The target was translation initiation factor IF-3 from the Parcubacteria group.

Target sequence: MRAIDETGKNLGEMGLEDAFKIAEERRLDVIEIAPTANPPVVKIMDFGKFKYDEARKEREHRPKEKHVSEVKMLRIGFKTGRHDLELRAKQSEEFLAEGHKVKVDMVLRGREKALRDFARKRFAEFLALIPGHALEQGIKATPHGFTAILKRA

Starting minibinder: SYYEERRELERELEERVRAELGDPNAPVRVRLNPLGDNLYVIATVNGEFHLFQYPRYSPDWVEEFLAQFQ

The predicted pose of the binder on its target:
Amino acid sequence: MRAIDETGKNLGEMGLEDAFKIAEERRLDVIEIAPTANPPVVKIMDFGKFKYDEARKEREHRPKEKHVSEVKMLRIGFKTGRHDLELRAKQSEEFLAEGHKVKVDMVLRGREKALRDFARKRFAEFLALIPGHALEQGIKATPHGFTAILKRA
Amino acid sequence: SYYEERRELERELEERVRAELGDPNAPVRVRLNPLGDNLYVIATVNGEFHLFQYPRYSPDWVEEFLAQFQ
Repeated sequence: MRAIDETGKNLGEMGLEDAFKIAEERRLDVIEIAPTANPPVVKIMDFGKFKYDEARKEREHRPKEKHVSEVKMLRIGFKTGRHDLELRAKQSEEFLAEGHKVKVDMVLRGREKALRDFARKRFAEFLALIPGHALEQGIKATPHGFTAILKRA
Repeated sequence: SYYEERRELERELEERVRAELGDPNAPVRVRLNPLGDNLYVIATVNGEFHLFQYPRYSPDWVEEFLAQFQ
């Protein structure tokens, strides 16, 4: 892959481990910016700053034509498998990129309700790996489980 | 925010790694870096760099990660 540092300097081609070593030394993240390029391109930068800069650029170049913003509903369960969680996360990222909000519900059934603390932890872990969101509403307990509302960062 | 939620999980993992080592004062730093379809876990433990790779949202990634320090 090719790595670009936080100042825009081309660090050259390197393996993924070397990119992570540089990022760790600098207390930064590795971010895909051109995954389909040959070689793929990553940026070594603070993720929060990257998303801030990206959002600012989008506001400056956004077409004035307005799209209808909606609240997209997504549901996960206590037993939701890895492939489904990946799909839900990808869908969330796509909806957020389109300017929609995403309401994520975790529904607990039967004996799962006795594991509420563990389920909340799993819900938080799910959200923690969806890059590019901000919480409009944090994790909230419901009679049937948990809910959160995500918006574009 | 995503950043705050990720950092909270990273701090929890650092404490759990210290517990697996049996050393509550061990210098441990954990960073989570989703990249594509994978989650990369970067751990610096007693000054040594470690890189682990898991499928993103693998159900056992936390337990597999912690098992590395048993």

All structures and binding outcomes here were computed from models, and none was measured.

## Design 1: Y3N

Y3N was predicted to make the binder more potent than the starting design. In the binder's first helix, Y3 had only grazed the target's D46. The smaller, polar asparagine lay lightly against D46, F47 and G48, and the binder's S58 gained contact with the target's R82. Such faint contacts did not clearly explain the gain. This design became the current lead.

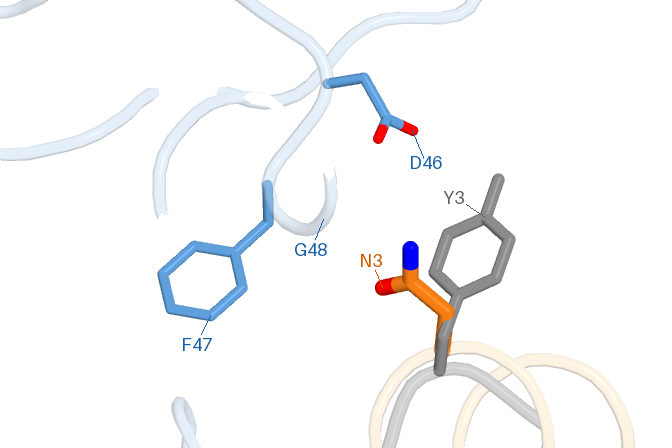
Y3N beside the target's D46, F47 and G48, with the old side chain in gray, the new one in orange and target residues in blue. Each close-up shows one of several predicted models, with close polar atoms joined by dashes; the description keeps to bonds found in a majority of the models.

## Design 2: R29Y

The R29Y variant was modelled as a worse binder than the current lead. R29, on the binder's first strand, had formed a salt bridge with the target's E24 while resting against the like-charged R27. Tyrosine still touched E24 but could not pair with its charge, and the binder's R56 lost a backbone hydrogen bond to the target's L129. The salt bridge was probably worth more than any relief from repulsion, and R29 stayed.

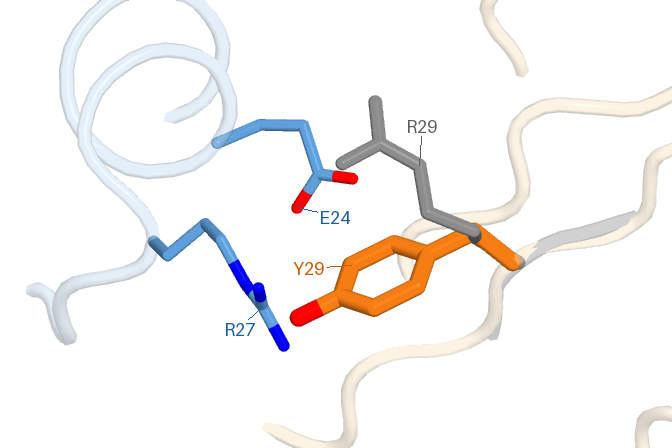
R29Y with the target's E24 and R27.

## Design 3: Y2N, N33V and Y57H

With Y2N, N33V and Y57H together, predicted affinity fell sharply. In the lead, the binder's Y2 had lain against the target's F47, A128 to P131 and H133. N33, on the first strand, had touched the target's F20 and hydrogen-bonded to the V30 backbone, which a valine side chain cannot do. The loop residue Y57 had nestled among the target's L85, E86, A89, F126 and L129. The variant could not be placed reliably, so the damage could not be assigned, and it was dropped.

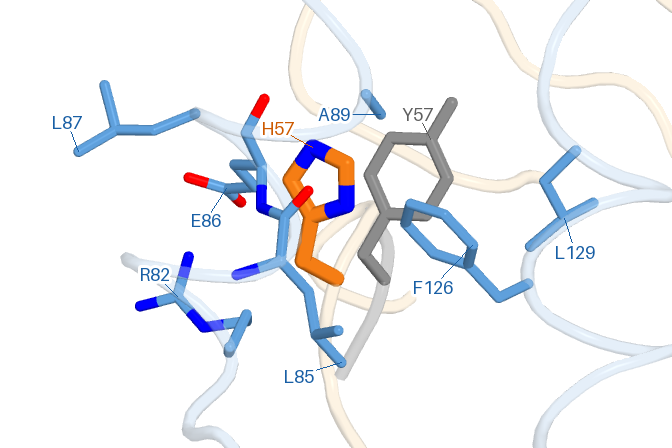
Y57H, with the variant laid onto the earlier pose, near the target's L85, E86, A89, F126 and L129.

## Design 4: F49Q

For F49Q, the computed change in binding was a large decrease. F49, on the binder's third strand, had covered E17, F20 and K21 on a target helix, whereas glutamine only brushed these and E24. The binder's R31 and I42 also lost contact with the target's R27 and E24, respectively, and R56 lost its salt bridge to the target's E93. A flexible, polar side chain was likely a poor replacement for a ring that could bury F20 and the nonpolar stems of its neighbors. F49 was kept.

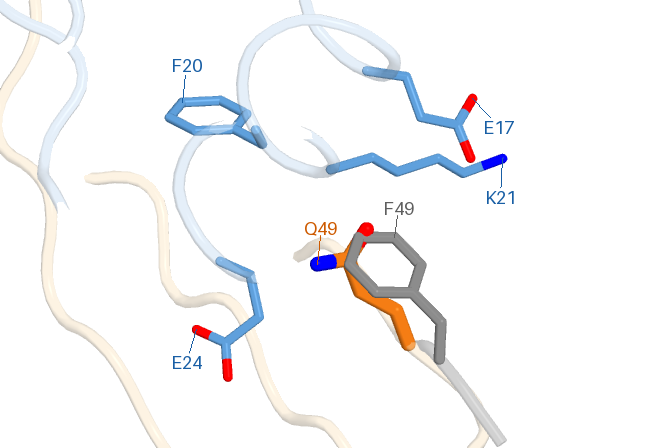
F49Q facing the target's E17, F20, K21 and E24.

## Design 5: L35V

Once L35V was made, the modelled interaction weakened. From the binder's first strand, L35 had reached across V30, I31 and E32 on a target strand. Valine retained only E32, and a new contact between the binder's E5 and the target's H133 did not compensate. Valine is just as nonpolar in character but shorter, so reach appeared to matter. The lead kept leucine.

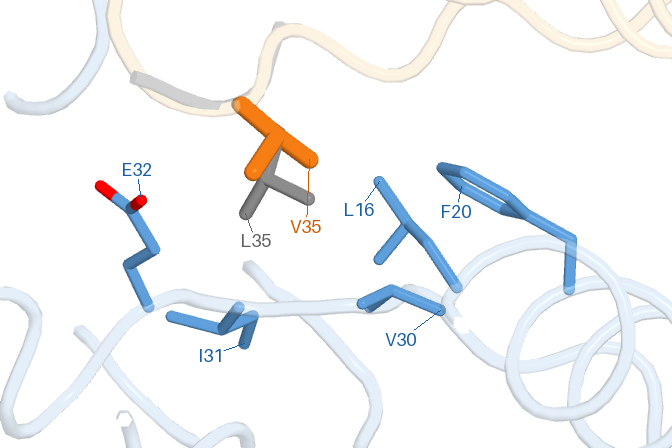
L35V with the target's L16, F20, V30, I31 and E32.

## Design 6: Y57H

With Y57H alone, predicted binding appeared essentially unaffected. Histidine held no lasting contact, giving up the tyrosine's packing around the target's L85, A89 and F126 and its hydrogen bond to the L129 backbone. The binder's Y2 and R56 also let go of L129. This patch may have contributed less than its appearance suggested, and Y57H alone could not account for design 3. The lead was unchanged.

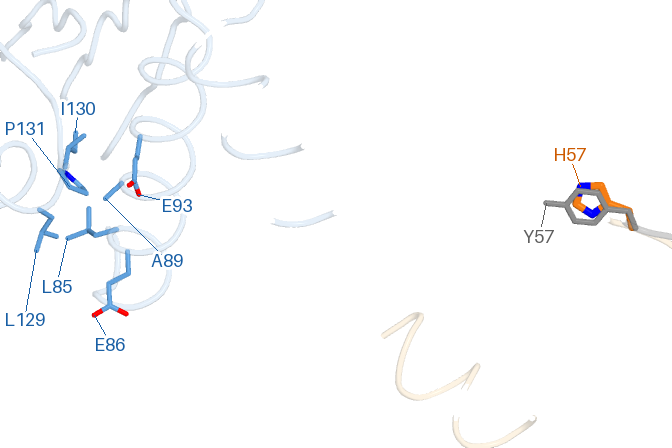
Y57H near the target's L85, E86, A89, E93 and L129.

## Design 7: N3H

N3H was expected to leave the binder less potent than the current lead. The asparagine's light touch on the target's D46, F47 and G48 disappeared, and histidine found no stable partner. Both rings tried here fared worse than asparagine, hinting that a compact side chain suited the spot, though the contacts were too slight to establish why. N3 stayed.

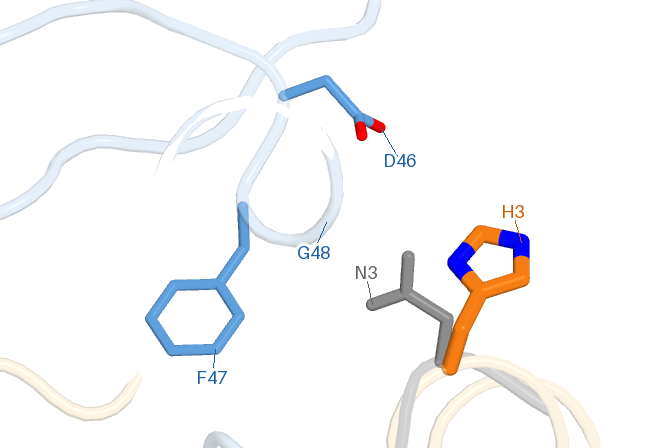
N3H beside the target's D46, F47 and G48.

## Design 8: R31K, L35R and D37L

The variant carrying R31K, L35R and D37L was predicted to be a far worse binder than the current lead. The binder's R31 had formed salt bridges with the target's E24 and D29, a job well suited to arginine's broad charged group. L35 had covered the target's V30 to E32, and the loop residue D37 had only skimmed E86. No dependable complex emerged. Lysine's narrower tip or a charge on the nonpolar patch could have been responsible, but neither was tested alone. None was carried forward.

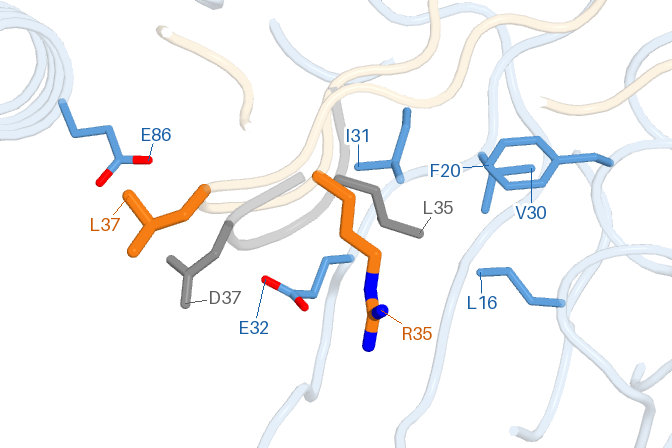
L35R and D37L, with the variant laid onto the earlier pose, near the target's V30, I31, E32 and E86.

## Design 9: Y40M, P55E and S58D

Where Y40M, P55E and S58D were combined, computed affinity slipped. On the binder's second strand, Y40 had touched the target's L16 and F20, while methionine kept only F20. P55 and S58 had both rested against the target's R82, and neither acidic replacement held on to it despite the opposite charge. The binder also moved, with L35 gaining the target's F20 and Y2 leaving A128 to I130. The cost could not be divided among the substitutions, and the lead stood.

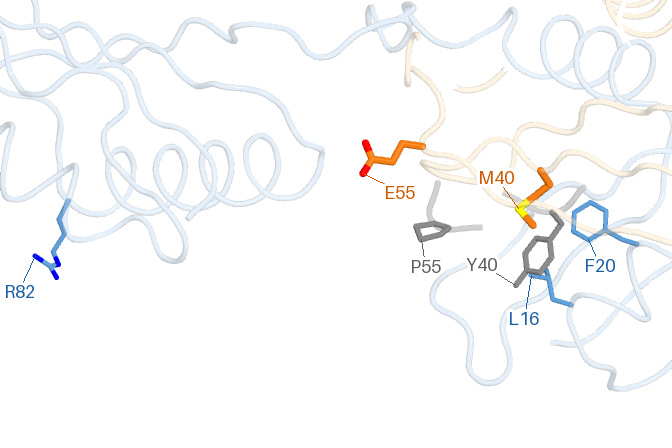
Y40M and P55E with the target's L16, F20 and R82.

## Design 10: R6I

R6I brought a decrease in predicted binding. R6, in the binder's first helix, had formed a salt bridge with the target's D29, and isoleucine made no persistent contact. The binder settled differently, with R31 gaining a hydrogen bond to the target's L28 backbone and Y2 losing A128 to I130. The charge pair had probably helped hold the helix in place, and R6 was retained.

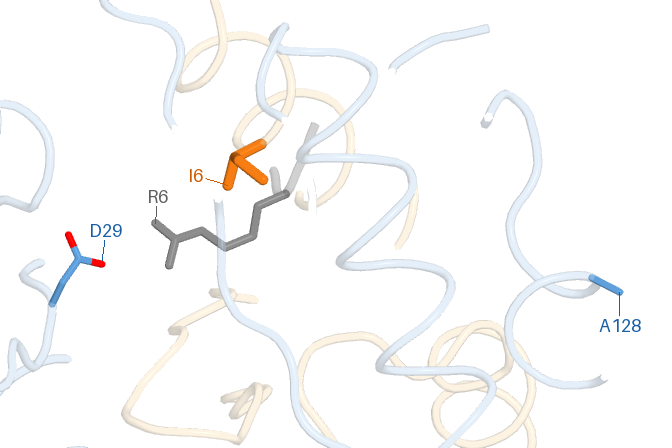
R6I with the target's D29 and A128.

## Design 11: N33R, L35E and I42L

Once N33R, L35E and I42L were made, the modelled interaction was severely undermined. In the lead, the binder's N33 and L35 had lain along the target strand at V30, while N33 and the second strand's I42 both touched the target's F20. The variant had no credible docking position. Two new charges on a largely nonpolar surface were a plausible cause, especially a glutamate near the target's E32, but the altered shape at position 42 could also have contributed. All three were discarded.

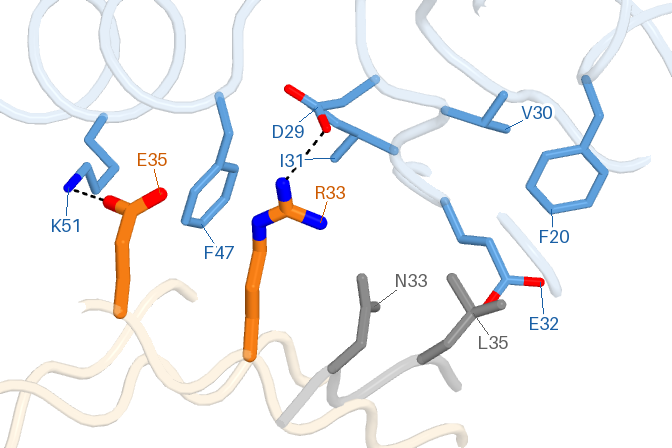
N33R and L35E, with the variant laid onto the earlier pose, near the target's F20, D29, V30, I31 and E32.

## Design 12: N3I, R6M and R29M

In the presence of N3I, R6M and R29M, predicted binding appeared diminished. The binder's I3 lay against the target's F47 and K51, M6 against F47, and M29 against E24. These contacts replaced the salt bridges from R6 to D29 and from R29 to E24. The binder repositioned, with its R7 taking over D29 and Y2 leaving the target's A128 to I130. As in designs 2 and 10, uncharged side chains seemed not to repay the loss of these arginines. The lead remained as it was.

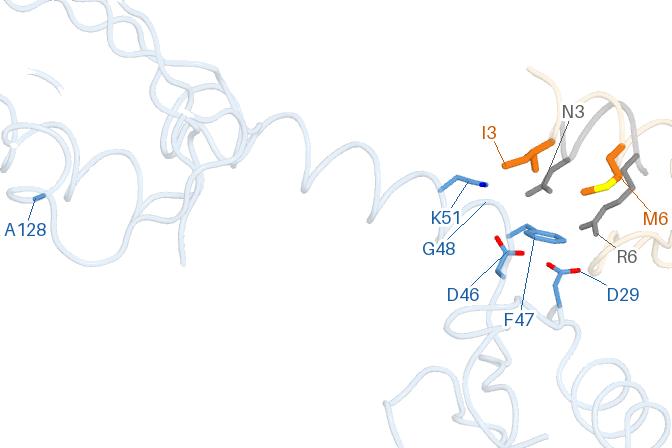
N3I and R6M near the target's D29, D46, F47 and K51.

## Design 13: E5I, D37S and L39E

E5I, D37S and L39E together were predicted to make the binder more potent than the current lead. The binder's E5 had touched the target's A128 and L135 and hydrogen-bonded to H133. In a changed binding arrangement, I5 instead sat against E86, L87 and K90 on a target helix. The binder's Y2 left A128 to I130 for L87 and K90, and its E8 reached the target's H83.

S37 lost the aspartate's faint contact with the target's E86, while E39, on the second strand, traded leucine's contact with L129 for a glancing one with Q91. Isoleucine plausibly suited L87, and removing acids near E86 may have eased repulsion, but no substitution could be credited individually. All three entered the new lead.

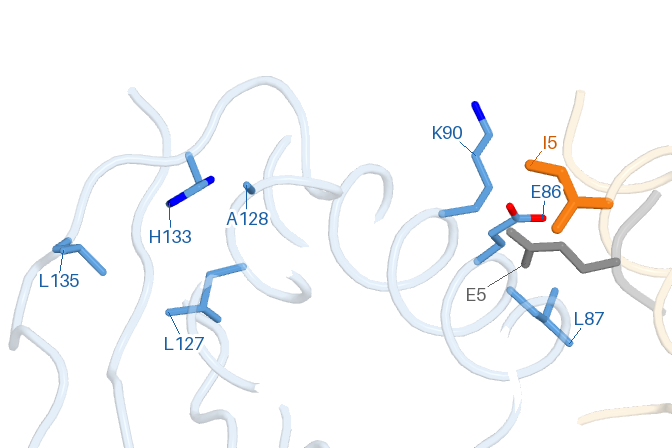
E5I with the target's E86, L87, K90, A128, H133 and L135.

## Design 14: N33L, L35I and Y40F

The N33L, L35I and Y40F variant was computed to be a much worse binder than the current lead. The binder's N33 had hydrogen-bonded to the target's V30 backbone, L35 had spanned L16, F20 and V30 to E32, and Y40 had covered L16 and F20. The variant gave no trustworthy bound structure. These fairly mild changes removed an amide, moved a branch point and deleted a hydroxyl, suggesting that this surface needed more than hydrophobicity. The culprit was unresolved, and none was kept.

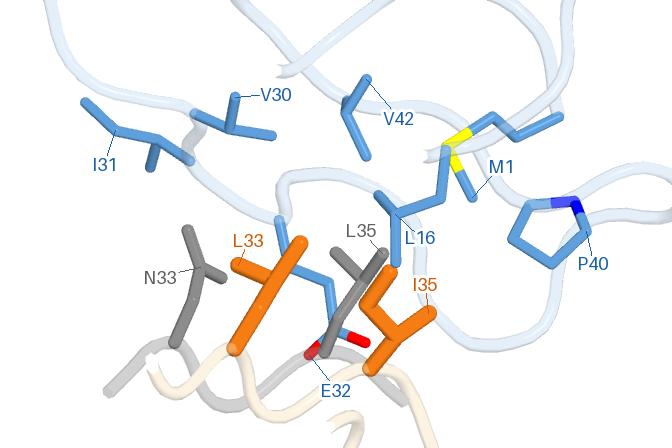
L35I and N33L near the target's L16, V30, I31 and E32.

## Design 15: D60S

With D60S, expected affinity dropped steeply. D60, in the binder's second helix, had formed a salt bridge with the target's R109, and the short, neutral serine found no lasting partner. The binder shifted, with Y2 losing the target's L87 and K90 and I5 losing E86. Losses so far along the chain suggested that this salt bridge helped fix the whole orientation. D60 stayed.

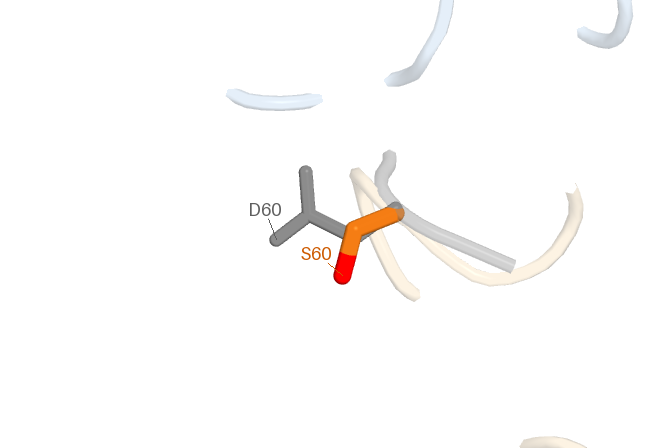
D60S, with the old binder laid onto the new pose and no target residue close enough to draw.

## Design 16: L32A

For L32A, the prediction was a large decrease in binding. L32, on the binder's first strand, had made only marginal contact with the target's D29 and L87, and alanine held neither. The binder's R29 gained packing against the target's E24, but I42 lost it, L35 lost the target's L16, and R31 lost a hydrogen bond to the R27 backbone. L32's own contacts hardly explained so large an effect, so it may have supported the sheet that presented its neighbors. It was retained.

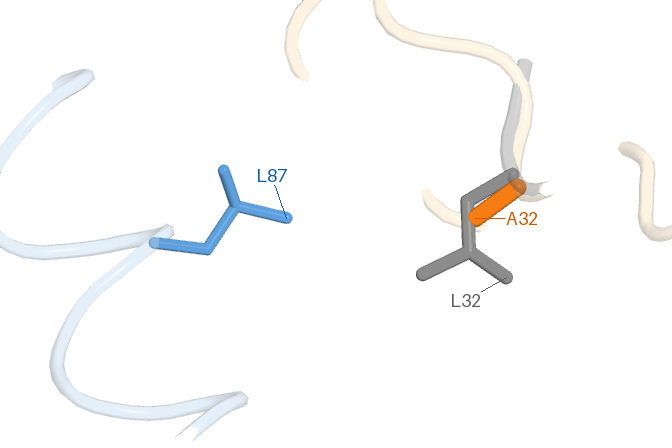
L32A beside the target's L87.

## What the target wants from a binder

The best design overall was design 13, carrying Y3N, E5I, D37S and L39E. It had a confidently modelled interface and was predicted to bind far better than the start.

Final sequence: SYNEIRRELERELEERVRAELGDPNAPVRVRLNPLGSNEYVIATVNGEFHLFQYPRYSPDWVEEFLAQFQ

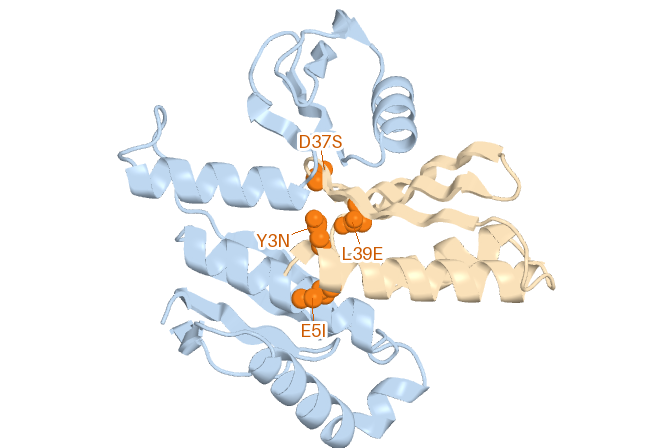
The final complex, with the target in pale blue, the binder in pale orange and side chains that differ from the start as orange spheres.

The predictions favored nonpolar cover for the target's L16, F20, V30 and I31, supplied by the binder's L35, Y40, I42, F49 and L51. Single substitutions supported leucine's reach at 35, an aromatic ring at 49 and a bulky leucine at 32. N33 hydrogen-bonded to the target's V30 backbone, though it was never changed alone.

Around that patch, the models favored charge pairing, with binder arginines at 6, 29 and 31 facing the target's E24 and D29, and an aspartate at 60 facing R109. In the final arrangement, the binder's Y2 and I5 covered the target's L87 and K90, and the compact N3 hydrogen-bonded to D46. Position 57 tolerated histidine, although only in the earlier arrangement.

The predictions argued against neutralizing the salt bridges, shortening L32 or L35, or putting glutamine at 49. Combinations that charged or reshaped positions 33 and 35 also fared very poorly.